# Side-chain swaps in a minibinder against UPF0235 protein F1654_11045

The target was UPF0235 protein F1654_11045 from Alphaproteobacteria.

Target sequence: MRSEGEGTLLRLRVVPNAPQDRIEGVVTASDGHARLKIRVRAAPDKGAANTAVIKLLAKALGVPKTSLSLISGQTARMKTVHAAELQLDDAKTRLLGLTGPS

Starting binder sequence: SAEEELARLSPEDREEFRELVAQLRDLEENARRGMNPKIIAAAMRGVYEEMARLLRRAGMGRAEVILVGRRYLAAEDPELGRAYAEAMRRQ

All structures and outcomes described here were predicted by computation, and none was measured in an experiment.

Step 1. With L27K, predicted binding suffered greatly. In the parent, Leu27 on the binder's helix 2 lay against Ile71 and Ser72 on a strand of the target, whereas the lysine variant could not be placed on the target reliably. The likely cause was that a charged side chain had replaced a hydrophobic one at a sheltered spot, where it would have to shed water without gaining a partner. The starting design remained the parent.

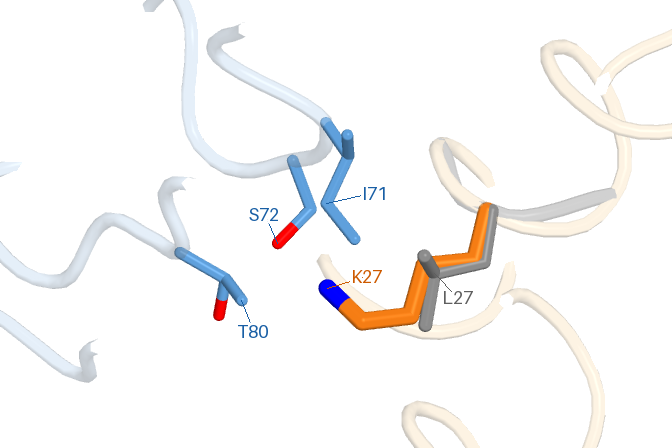
L27K laid onto the parent's pose, with the old side chain in gray, the new one in orange and target residues Ile71, Ser72 and Thr80 in blue. Here and below, any dashes link polar atoms that lie close in one sampled model; the text follows the consensus of the predictions, so the two can differ.

Step 2. Modelled binding of the target after R45T remained comparable to the parent's. Arg45, on the binder's helix 3, had no lasting contact with the target, and the threonine only grazed target Arg2. Neither the length nor the charge of the arginine seemed to be needed there. The swap was not carried forward.

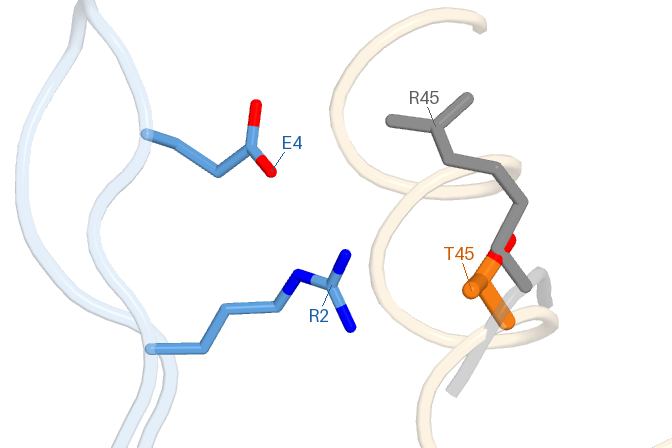
R45T shown with target residues Arg2 and Glu4.

Step 3. The binder with N36S was predicted to be about as strong a hit as the parent. Asn36 sat in a binder loop without a regular partner on the target, and the serine just brushed target Glu6. Trading one small polar side chain for another apparently cost little and added little, so Asn36 stayed.

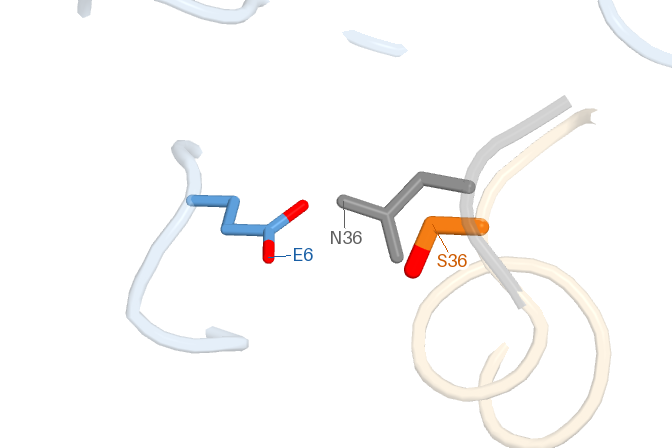
N36S shown with target residue Glu6.

Step 4. R53Y had essentially no effect on computed binding. Arg53, on the binder's helix 3, had been close to another positive charge, target Arg35. The tyrosine removed that pairing and rested against target Ser30 and Asp31. The binder also shifted, bringing its Ile39 onto target Ile71 and letting its Glu49 form a hydrogen bond with target His33. These changes looked favorable, and the contacts did not explain why they brought no gain. The parent was kept.

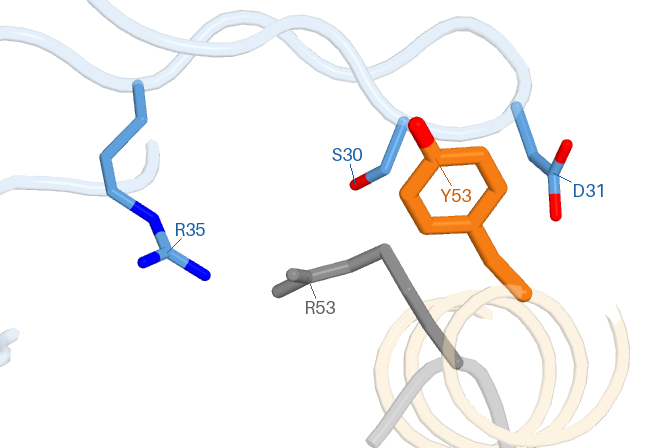
R53Y shown with target residues Ser30, Asp31 and Arg35.

Step 5. The E16R variant's predicted affinity for the target was lower than the parent's. Glu16, on the binder's helix 2, had no persistent target contact, yet with arginine there the model found no dependable binding arrangement. No lost contact accounted for this. One possibility was longer-range repulsion, since the swap turned a negative charge positive on a binder facing target Arg11, Arg13, Arg35 and Arg77. The swap was dropped.

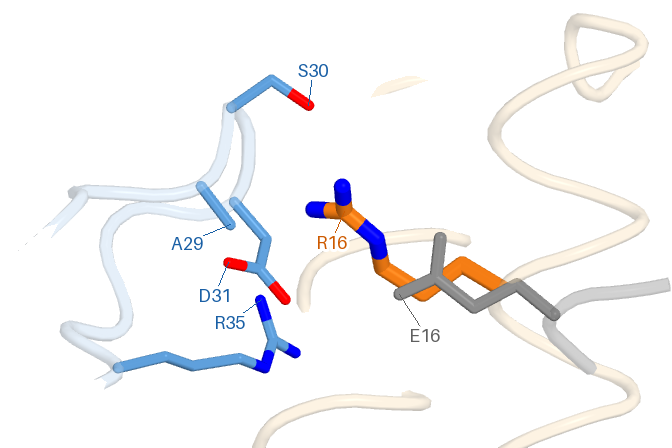
E16R shown with target residues Ala29, Ser30, Asp31 and Arg35.

Step 6. Model output for E50Y indicated impaired binding to the target. Glu50, on the binder's helix 3, had formed salt bridges with target Arg11 and Arg35, and the position of the tyrosine variant on the target was uncertain. A neutral aromatic ring cannot balance arginine charges as a carboxylate does, which probably explained the loss. Glu50 was retained.

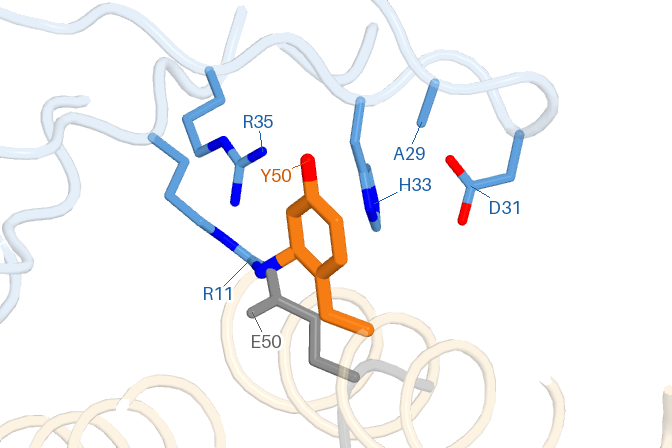
E50Y shown with target residues including Arg11, His33 and Arg35.

Step 7. As for L6E, predicted binding was largely unaffected. Position 6 lay on the binder's helix 1, and neither leucine nor glutamate engaged the target consistently from there. Its distance from the interface presumably explained why even a change from hydrophobic to charged mattered so little. The parent went on unchanged.

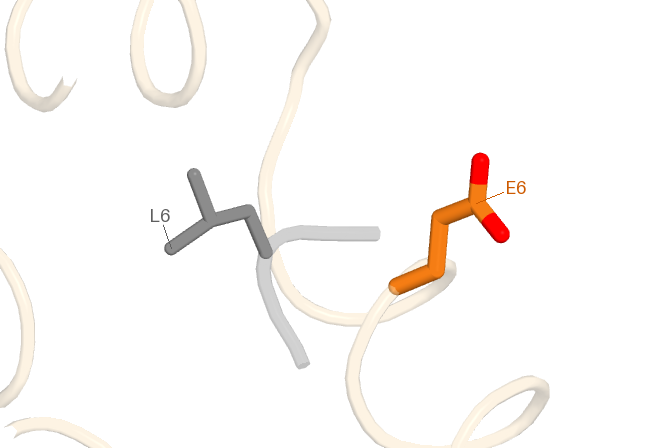
L6E with the parent laid onto the variant's pose and no target residue near enough to be drawn.

Step 8. After N30E, computed binding of the target stayed at about the parent's level. Asn30, on the binder's helix 2, had made a hydrogen bond to the backbone of target Ile71. The glutamate gave up that bond but still leaned on the same residue. This suggested either that the bond contributed little or that the packing made up for it. The swap was not adopted.

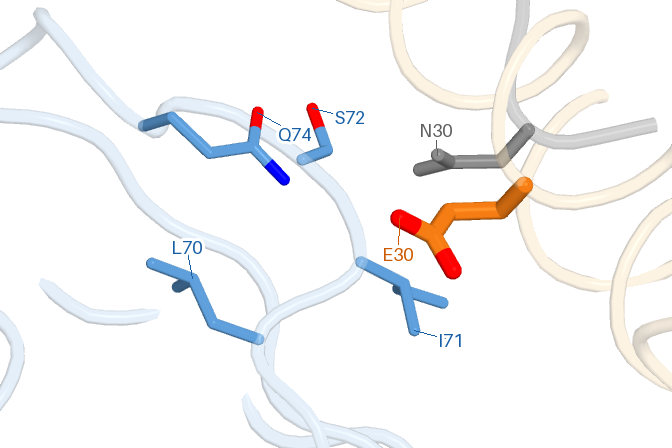
N30E shown with target residues Leu70, Ile71, Ser72 and Gln74.

Step 9. The binder carrying Q23Y was a weaker predicted hit than the parent. Gln23, on the binder's helix 2, had hydrogen-bonded to target Arg11 while lying against target Ser72. With tyrosine, no convincing complex emerged. The rigid ring was probably too large for the space and poorly shaped to reproduce the amide's hydrogen bond. The parent was kept.

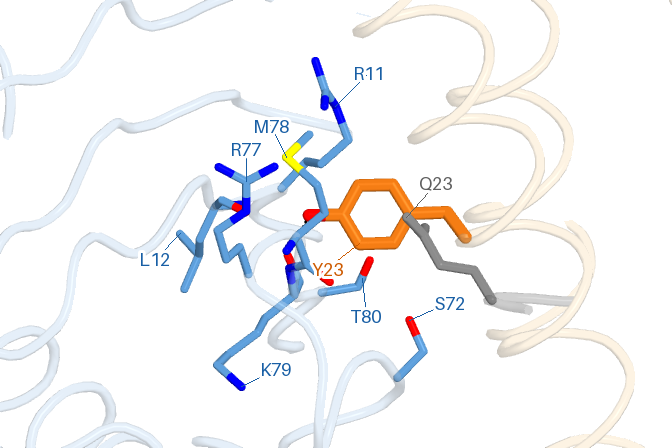
Q23Y shown with target residues including Arg11, Ser72, Met78 and Thr80.

Step 10. I39S weakened modelled binding. Ile39, on the binder's helix 3, had rested on target His82, and the serine variant had no well-defined placement. Serine is small and polar, so it likely could not supply the nonpolar surface that the branched isoleucine had offered to the histidine. Ile39 stayed in the design.

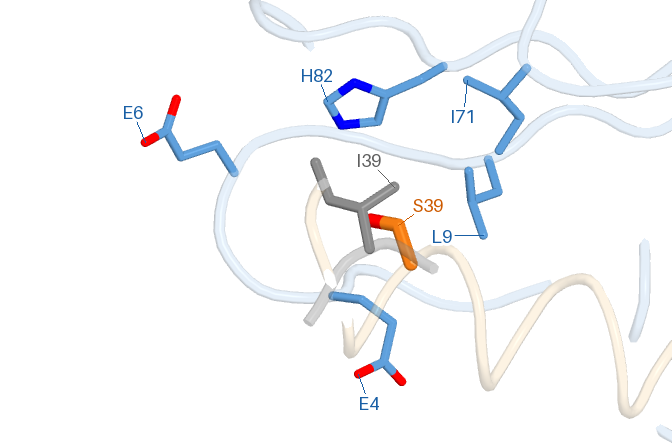
I39S shown with target residues including Leu9, Ile71 and His82.

Step 11. By the prediction, the M35Y variant's affinity for the target was far higher than the parent's. Met35, in the binder loop between helices 2 and 3, had touched only target Ile71. The tyrosine kept that contact and both packed against and hydrogen-bonded to target Ser69 and His82. Elsewhere, binder Gln23 gained a backbone hydrogen bond with target Ser72, and binder Ala43 settled against target Leu9. Tyrosine plausibly suited this partly polar patch because its ring covered the strand surface while its hydroxyl could donate and accept hydrogen bonds. The variant became the new parent.

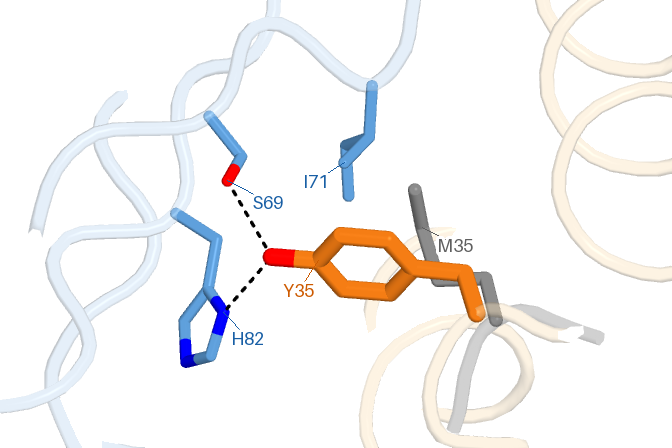
M35Y shown with target residues Ser69, Ile71 and His82.

Step 12. For D26W, the model indicated severely impaired binding relative to the new parent. Asp26, on the binder's helix 2, had sat against target Ser72 and hydrogen-bonded to the backbone of target Gly73. The tryptophan variant yielded no trustworthy complex. A short carboxylate is well suited to accepting a hydrogen bond from a nearby backbone, and the bulky indole probably both removed that bond and crowded the site. The swap was discarded.

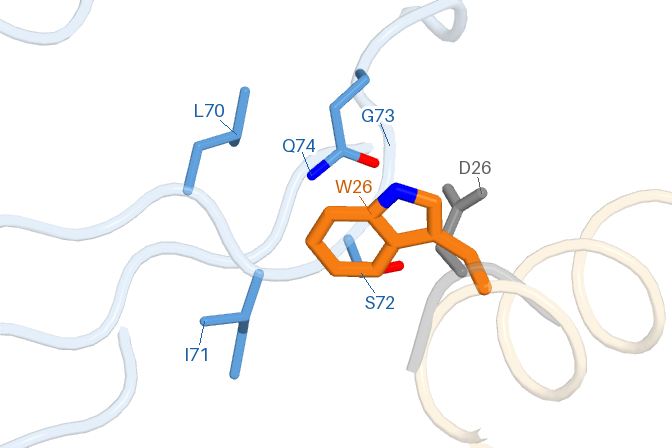
D26W laid onto the parent's pose, with target residues Leu70 through Gln74.

Step 13. In the case of N30Q, expected binding was much the same as the parent's. Binder Asn30 by now packed against target Ile71 as well as bonding to its backbone. The longer glutamine kept only the packing, and binder Ile39 picked up a contact with target Glu6. Together with N30E, this suggested that the backbone hydrogen bond at position 30 was dispensable. The parent, with Tyr35 and Asn30, was retained.

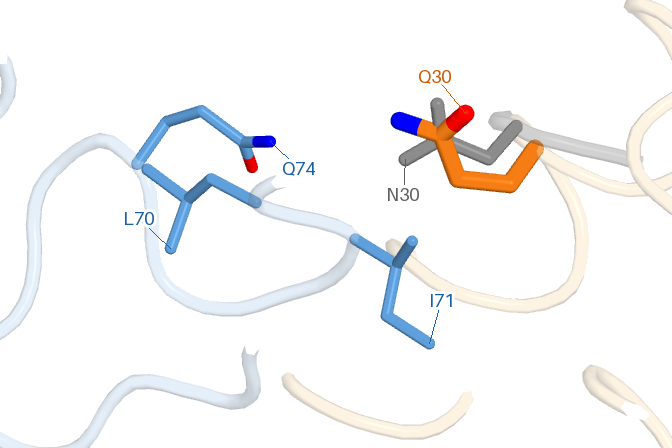
N30Q shown with target residues Leu70, Ile71 and Gln74.

Step 14. Predicted binding of the target after Q23W deteriorated sharply. In the parent, binder Gln23 had a hydrogen bond to target Arg11 and a backbone hydrogen bond with target Ser72, but the tryptophan variant could not be positioned with any certainty. As with tyrosine at this position, the simplest reading was that an aromatic ring did not fit where helix 2 met the target. The swap was not kept.

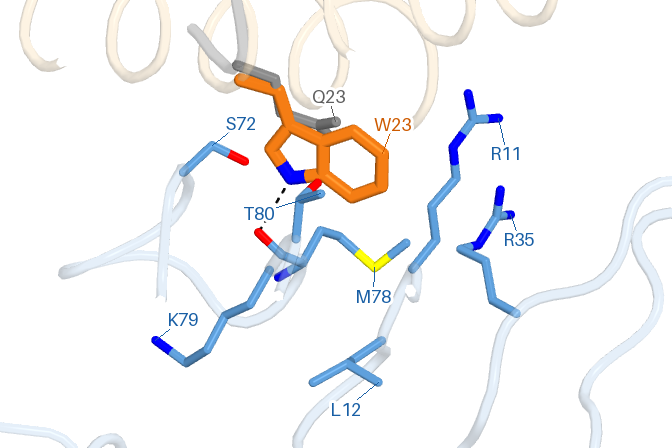
Q23W shown with target residues including Arg11, Ser72, Met78 and Thr80.

Step 15. The binder with Q23N was computed to be a far stronger hit than the parent. Asparagine, one methylene shorter than glutamine, preserved the hydrogen bond to target Arg11. It exchanged the backbone hydrogen bond with target Ser72 for packing on that residue, and it also lay against target Met78 and bonded to its backbone. Along the same helix, binder Glu19 gained packing against target Ala76 and Arg77, and binder Asp26 gained a hydrogen bond to the backbone of target Gln74. The shorter amide may have let helix 2 sit more snugly, which would also fit the losses with tyrosine and tryptophan. The swap was carried forward alongside M35Y.

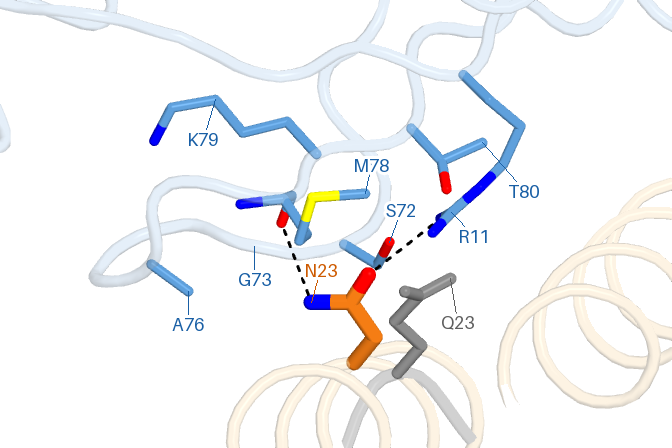
Q23N shown with target residues including Arg11, Ser72, Ala76 and Met78.

Step 16. A87H had no appreciable effect on predicted binding. Neither alanine nor histidine at this position on the binder's helix 5 held a contact with the target. Binder Ile39 gained some packing against target Glu4, away from the swap and without evident benefit. The parent was left as it was.

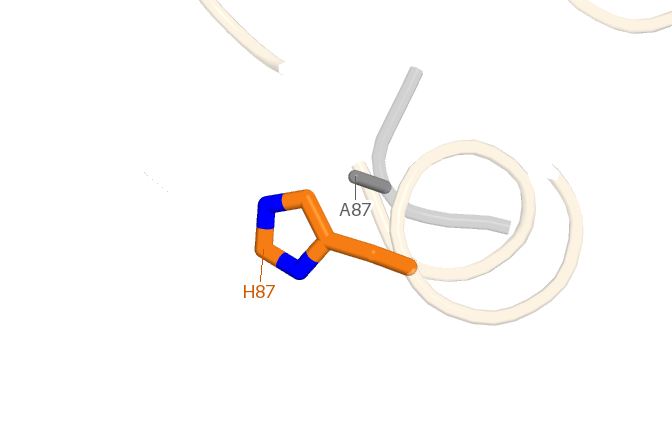
A87H shown with no target residue near enough to be drawn.

The best design overall carried M35Y and Q23N. It was predicted to bind far better than the starting design, and its interface was modelled with confidence.

Final binder sequence: SAEEELARLSPEDREEFRELVANLRDLEENARRGYNPKIIAAAMRGVYEEMARLLRRAGMGRAEVILVGRRYLAAEDPELGRAYAEAMRRQ

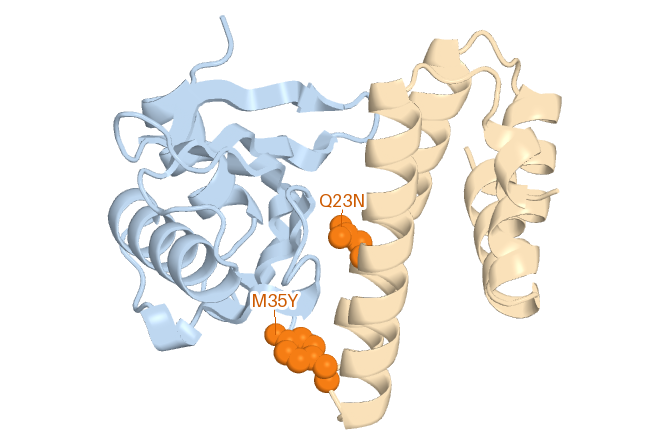
The whole final complex, with the target in pale blue, the binder in pale orange and the side chains changed by Q23N and M35Y as orange spheres.

The predictions favored a binder whose helix 2 lay closely along the target from Ile71 to Met78. On that helix, they preferred a short amide at position 23, with asparagine reaching target Arg11 and the backbone of target Met78. They also favored aspartate at position 26, bonded to the backbone of target Gly73 and Gln74, and a hydrophobic leucine at position 27 against target Ile71 and Ser72. Beyond the helix, they favored tyrosine at binder position 35, combining packing and hydrogen bonding around target Ser69, Ile71 and His82, and a nonpolar isoleucine at binder position 39 against target His82.

Acidic side chains complemented the target's arginines. In the final model, binder Glu50 formed a salt bridge with target Arg35, binder Glu19 with target Arg77 and binder Glu12 with target Arg13, although of these only Glu50 was tested by a swap.

The changes to avoid in the binder, according to the predictions, were aromatic rings at positions 23, 26 and 50, a positive charge at 16 or 27, and a small polar residue at 39. The swaps tried at binder positions 6, 30, 36, 45, 53 and 87 made little difference. Both large predicted gains came at positions that already touched the target, where the new side chain kept an existing contact and added packing and hydrogen bonding beside it.